Designing a nanobody against an HMA domain-containing protein

A strand edge offers backbone groups that need well-aligned hydrogen-bond partners, while the end of a helix exposes carbonyl oxygens to water. This site on an HMA domain-containing protein from Pseudomonadota has both, amid acidic and nonpolar side chains, and a binder must compensate for the water it displaces.

Target sequence: MHRQLFKISGLNDAQCVRALANAIQDLPSVTHIDISAGNSEVDVEHGNFVSPEEILQAIVDAGFEAEYTAH

Starting nanobody: QVQLVESGGALVQPGGSLRLSCAASGFIPNVPHDRWYRQAPGKEREWVAGIRVSDGSTSYEDSVKGRFTISRDDARNTVYLQMNSLKPEDTAVYYCAKLVLISPRRLEAYWGQGTQVTVSS

Co-folded model of the target and the binder:
Amino acid sequence: MHRQLFKISGLNDAQCVRALANAIQDLPSVTHIDISAGNSEVDVEHGNFVSPEEILQAIVDAGFEAEYTAH
Amino acid sequence: QVQLVESGGALVQPGGSLRLSCAASGFIPNVPHDRWYRQAPGKEREWVAGIRVSDGSTSYEDSVKGRFTISRDDARNTVYLQMNSLKPEDTAVYYCAKLVLISPRRLEAYWGQGTQVTVSS
Repeated sequence: MHRQLFKISGLNDAQCVRALANAIQDLPSVTHIDISAGNSEVDVEHGNFVSPEEILQAIVDAGFEAEYTAH
Repeated sequence: QVQLVESGGALVQPGGSLRLSCAASGFIPNVPHDRWYRQAPGKEREWVAGIRVSDGSTSYEDSVKGRFTISRDDARNTVYLQMNSLKPEDTAVYYCAKLVLISPRRLEAYWGQGTQVTVSS
């Protein structure tokens, strides 16, 4: 399992946090999501069937601006 | 402490069928997804199938599409994996997972202990 941190813009209220969680939880092999609106971050644990780029695309498709640092 | 218990794993010949079950020992609130994973010897645990609880939509890893079916029985709070046309490469320990919203911002997987499926002639 892999962990990836994303920096997120637009986490303004509980509805935004819910929408972000919904977008990520539908991805195959995601096993952990932890959203910090205060830090403008989301931490995601996932398997090999989804890539960090696919997670990023799901976040962007849900209406958020996001980025991550590749390792 | 709530536990997930898989059952139904067995030794079968190629082309055979098995139905795996995953039952919880108690109540688990706020579970948007149920999934099956498998771990073959010497490999990492890999996603196999998932079902979204809100609308029942299903998804499958490419190598099992058309052969495996995930389903739920809400009355029994049980998740199933029907496996048909089994192949030697399906040999693995199969795990169920429940994705649990423990808060609006945090989702965690709860895992079962696994059940062994062996496909061999």

However plausible, the structures and binding effects here are computed, not measured. Numbering is sequential along each chain, with no antibody scheme applied. Every substitution is in the binder and is made on the current lead, initially the starting nanobody.

1. In CDR3, L107 rests against target Q25 and I33 and shares a backbone hydrogen bond with I33. What does L107F do? Prediction: The variant ranks far worse, and no reliable binding pose emerges. The larger ring may be hard to accommodate in this version of the loop.

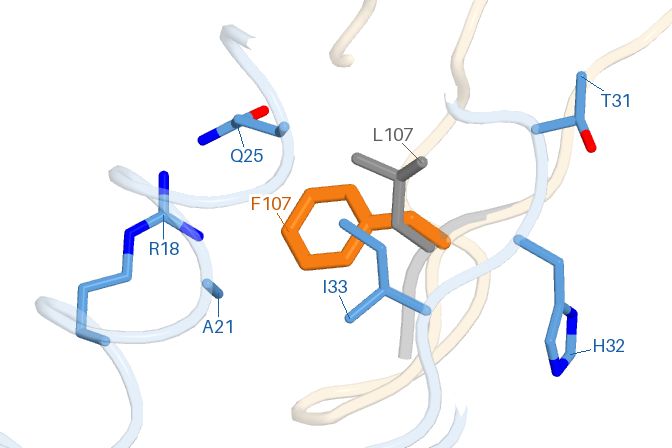
L107F beside target A21, Q25 and I33, with the old side chain gray, the new one orange and target residues blue. The close-ups each come from a single predicted structure, whose polar contacts are dashed; only those that persist from model to model count as bonds in the text.

2. Binder P32 touches target Q25, while R105 forms a salt bridge with target D34 and pairs with the I35 backbone. How does P32R+R105A+L107F fare? Prediction: It ranks better and becomes the current lead. R32 only grazes Q25, and A105 gives up the salt bridge but keeps the backbone bond. F107 additionally reaches target A21, and binder L99 meets Q25 and T31. Since L107F alone ranks far worse, its companions probably help the ring settle, though their roles cannot be separated.

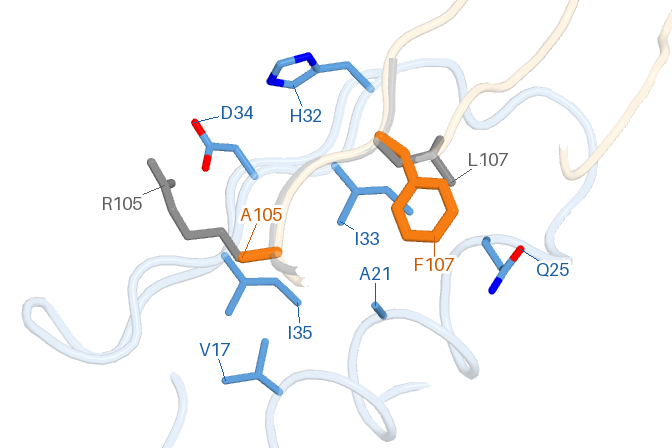
L107F and R105A near target A21, Q25, I33, D34 and I35.

3. Binder E108 lies against target H32, and A109 touches target T31 and pairs with its backbone. What follows from E108D+A109S? Prediction: Predicted affinity rises sharply, and both substitutions are carried forward. D108 makes little contact, S109 adds a hydrogen bond to the T31 backbone, and the F107 backbone gains one to H32. A small hydroxyl plausibly reinforces the strand pairing, but neither substitution is tested alone.

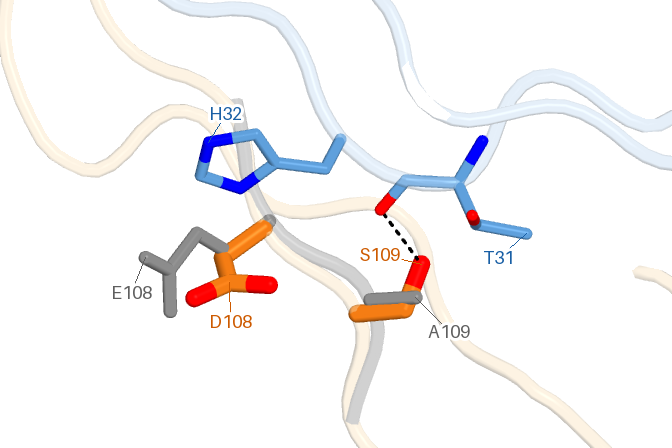
E108D and A109S with target T31 and H32.

4. In CDR1, H33 contacts target Q25 and D26, hydrogen-bonding to D26 and the Q25 backbone. What is the effect of H33E? Prediction: Predicted affinity falls steeply, with no dependable pose. Glutamate probably loses the hydrogen-bond donor role and brings a repulsive charge close to D26.

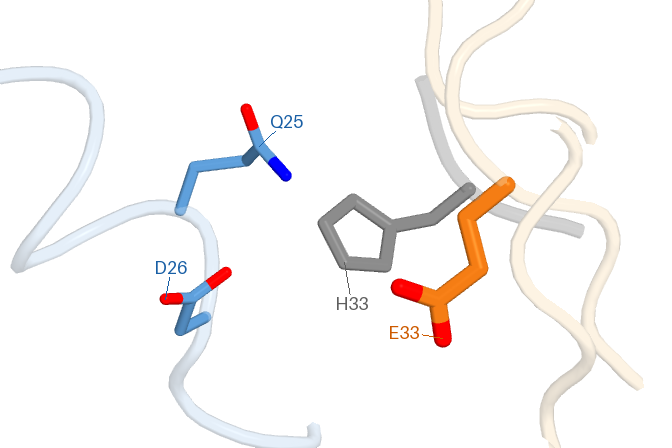
H33E next to target Q25 and D26.

5. Binder R35 hydrogen-bonds to the target backbone at Q25, L27 and V30, and S109 does so at T31. Where does R35S+S109G rank? Prediction: It ranks worse. S35 has no lasting contact, G109 retains only the backbone pairing, and binder H33 loses its bond to D26. New framework bonds to target S29 and N48 apparently cannot replace what the two side chains supplied.

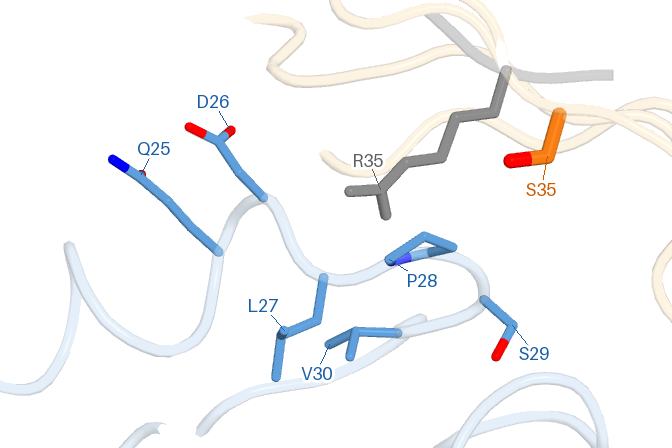
R35S and the target stretch from Q25 to V30.

6. Binder R106 and D108 skim the target strand around H32, while F107 lies against target A21, Q25 and I33. What happens with R106W+F107Y+D108H? Prediction: The design ranks far worse and cannot be placed with confidence. Adjacent rings may crowd the strand, or the tyrosine hydroxyl may lack a partner, but the cause is not isolated.

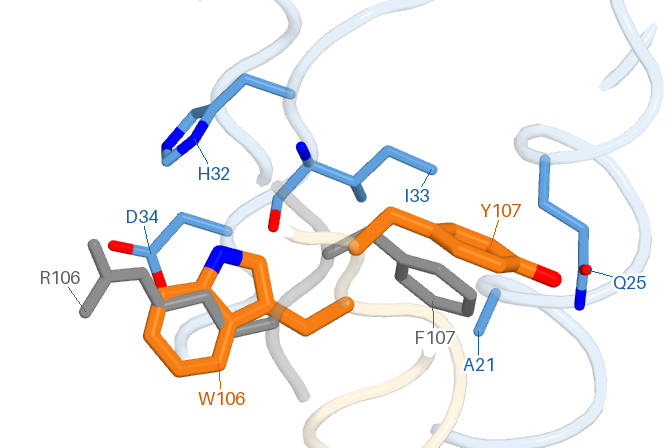
F107Y and R106W, laid onto the earlier design's pose, near target A21, Q25, H32, I33 and D34.

7. L101 in CDR3 has no persistent contact with the target. Does L101A matter? Prediction: This variant ranks better and takes over as the current lead. A101 makes no persistent contact either, although binder R52 now packs against target D26. The contacts do not clearly explain the gain; an effect on loop shape is possible.

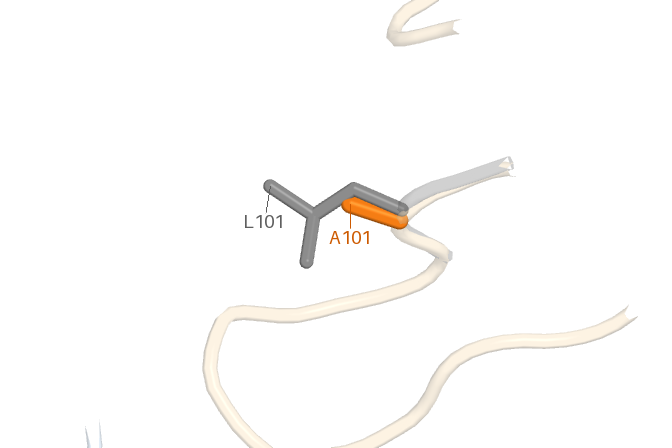
L101A, with no target residue close enough to be drawn.

8. Binder H33 bonds to target Q25 and D26, A105 pairs with I35, and F107 covers A21, Q25 and I33. What does H33G+A105F+F107L yield? Prediction: Predicted affinity falls. F105 reaches target V17, but G33 loses the histidine's contacts and L107 no longer meets A21. Binder R32 also comes near the like-charged target R18. These costs seem to outweigh the added packing.

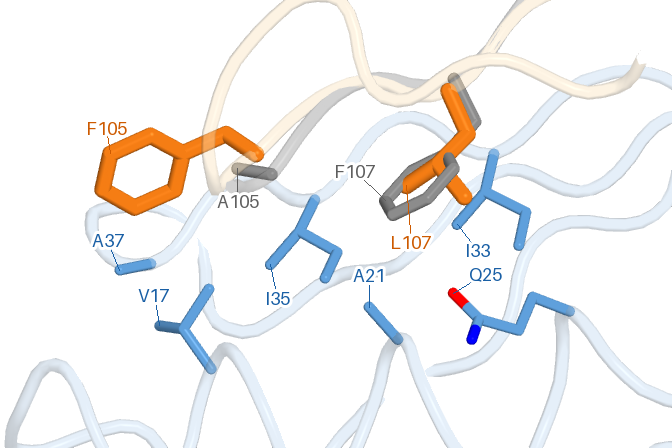
F107L and A105F among target V17, A21, Q25, I33 and I35.

9. In the current lead, D108 hydrogen-bonds to target H32. What comes of reversing its charge with D108R? Prediction: The ranking is essentially unchanged, so D108 stays. R108 leans on H32 and forms a salt bridge with target D34, while the F107 backbone bond to H32 disappears. Gains and losses may cancel.

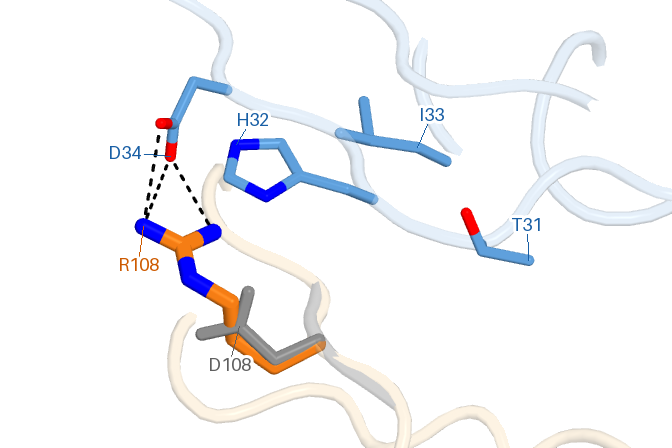
D108R alongside target T31, H32, I33 and D34.

10. Binder S109 sits against target T31 and bonds to its backbone. How does S109F compare? Prediction: It ranks far worse. F109 keeps the backbone pairing and still touches T31, but the extra hydrogen bond is gone, and binder W111 and Y37 lose contact with target T31 and M1, respectively. The position appears to suit a small polar residue that leaves its neighbours room.

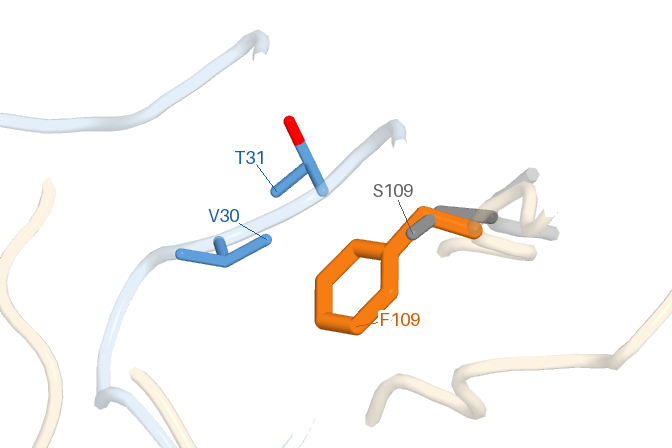
S109F beside target V30 and T31.

11. In CDR2, R52 forms a salt bridge with target D26, while R106 in CDR3 brushes target H32 and I33. What does R52S+R106K change? Prediction: Predicted affinity holds about level, and the current lead stands. S52 lets go of D26, and K106 remains peripheral. The salt bridge seems dispensable, perhaps because water competes for both charges.

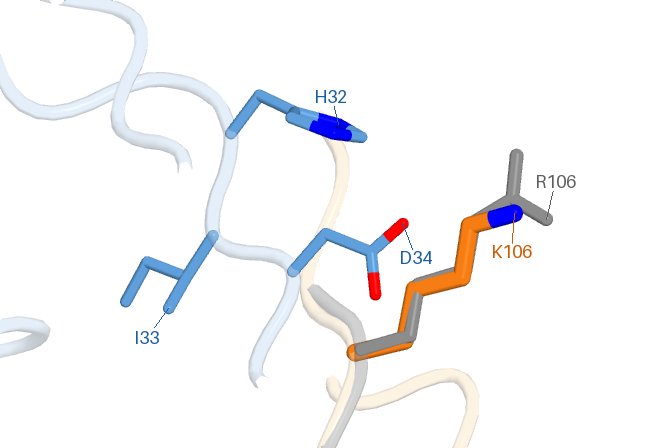
R106K near target H32, I33 and D34.

12. Binder R32 scarcely reaches target Q25, whereas F107 contacts A21, Q25 and I33. How does R32Y+F107L perform? Prediction: The pair ranks worse. Y32 packs against Q25, but L107 loses A21 and the backbone bond to H32, and binder H33 no longer packs against Q25. As in trial 8, the result is consistent with a useful ring at 107 without proving it.

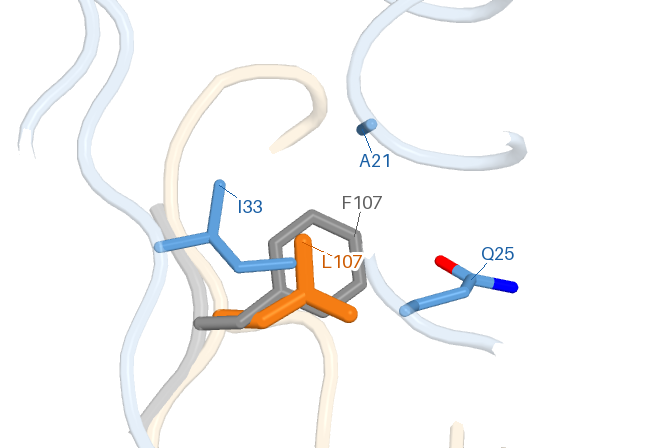
F107L facing target A21, Q25 and I33.

13. Binder R106 lies at the fringe of target H32 and I33, and F107 spans the target's helix and strand. What results from R106E+F107V? Prediction: Predicted affinity falls. E106 rests on H32, and V107 keeps its backbone bonds and I33 contact but misses A21 and Q25. Valine is probably too short to reach the helix, though the charge reversal may also contribute.

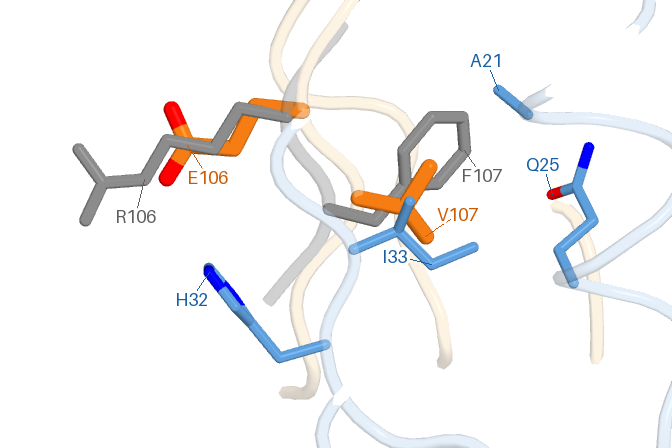
F107V and R106E with target A21, Q25, H32 and I33.

14. Binder A105 and S109 pair with the target strand at I35 and T31, respectively. What about A105L+S109Y? Prediction: The variant ranks far worse, leaving no trustworthy pose. Trial 10 makes the bulky ring at 109 the likelier cause, although L105 may share responsibility.

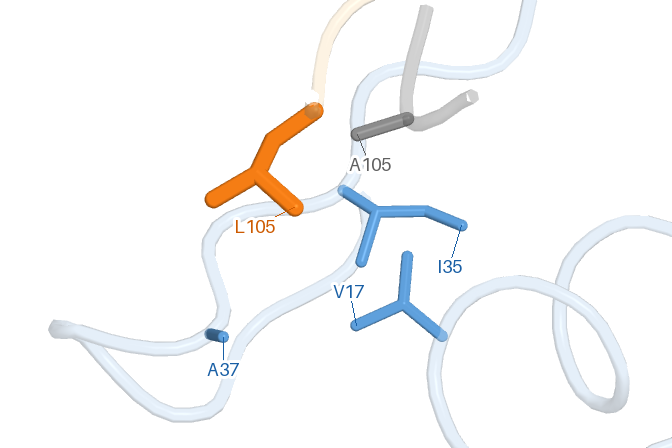
A105L near target V17, I35 and A37.

15. Binder R52 pairs its charge with target D26, and D108 bonds to target H32. Where does R52K+D108A land? Prediction: It ranks about the same and is not adopted. K52 preserves the salt bridge, while A108 makes only glancing contact. Together with trial 9, this suggests that position 108 tolerates quite different side chains.

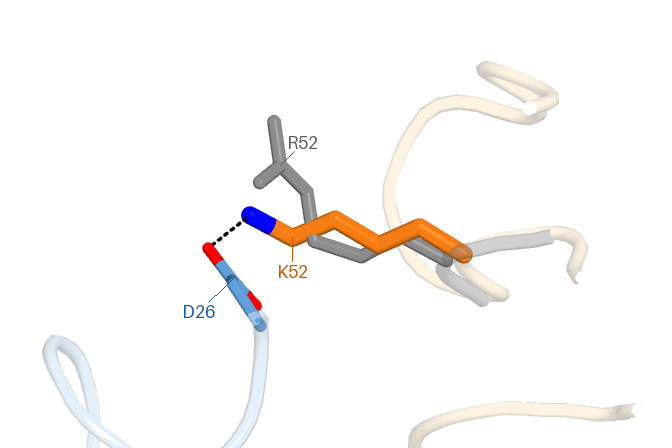
R52K next to target D26.

16. Binder R35 bonds to the target backbone at Q25, L27 and V30, and F107 touches A21, Q25 and I33. What does R35Q+F107P do? Prediction: There is a large fall in predicted affinity. The pose shifts, Q35 bonds to the backbone of target S29 and V30, P107 leaves the helix, and binder H33 loses D26. Glutamine probably cannot match arginine's reach, and proline, lacking an amide hydrogen, may strain the pairing that remains.

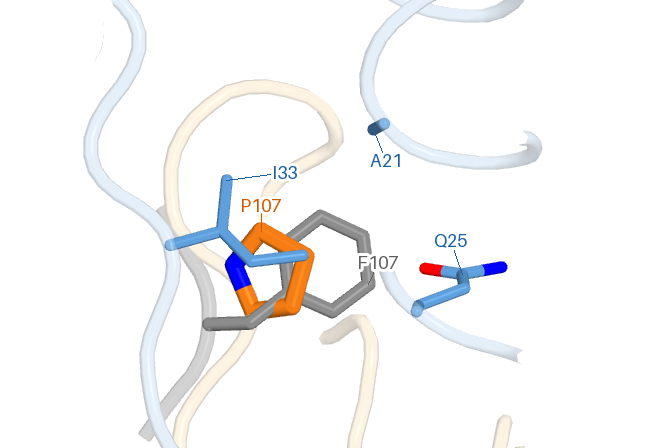
F107P with target A21, Q25 and I33.

17. Binder R35 engages the target backbone from Q25 onward, R52 meets D26, and D108 bonds to H32. How does R35E+R52Y+D108Y rank? Prediction: It ranks far worse, with no credible pose. Positions 52 and 108 tolerate other changes, so suspicion falls on E35, which would face carbonyl oxygens with a negative charge. The tyrosines cannot be ruled out.

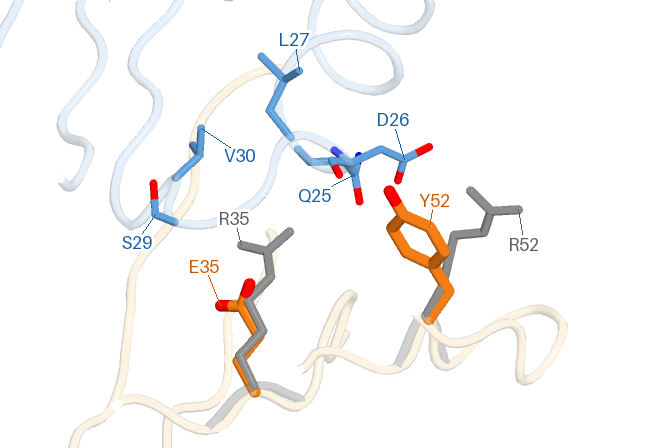
R35E and R52Y, laid onto the earlier design's pose, near target Q25, D26, L27 and V30.

The best design overall comes from trial 7. It carries P32R+L101A+R105A+L107F+E108D+A109S, has a confidently modelled interface and ranks far better than the start.

Final sequence: QVQLVESGGALVQPGGSLRLSCAASGFIPNVRHDRWYRQAPGKEREWVAGIRVSDGSTSYEDSVKGRFTISRDDARNTVYLQMNSLKPEDTAVYYCAKLVAISPARFDSYWGQGTQVTVSS

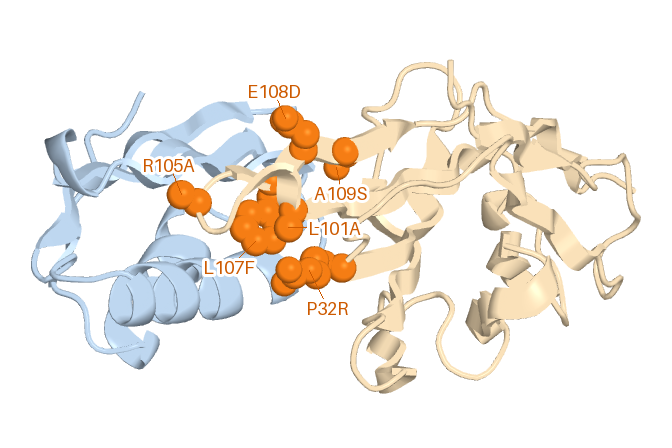
The whole final complex, with the target pale blue, the binder pale orange and side chains that differ from the start as orange spheres.

The predictions favor a binder whose CDR3 backbone pairs with target I35, I33 and T31 through positions 105, 107 and 109. They prefer a small hydroxyl-bearing residue at 109 and a phenylalanine at 107 that reaches target A21, though that ring is favored only in designs that also carry R32 and A105. At the end of the target helix, they favor the hydrogen-bond donors H33 and R35, while binder Y37, W47 and W111 supply framework packing nearby. Alanine is preferred over leucine at 101, and positions 52, 106 and 108 allow some variety, with salt bridges offering little evident benefit. The changes to avoid, on these predictions, are acidic or very short residues at 33 and 35, aromatic bulk at 109, and smaller residues or proline at 107 once the ring is accommodated.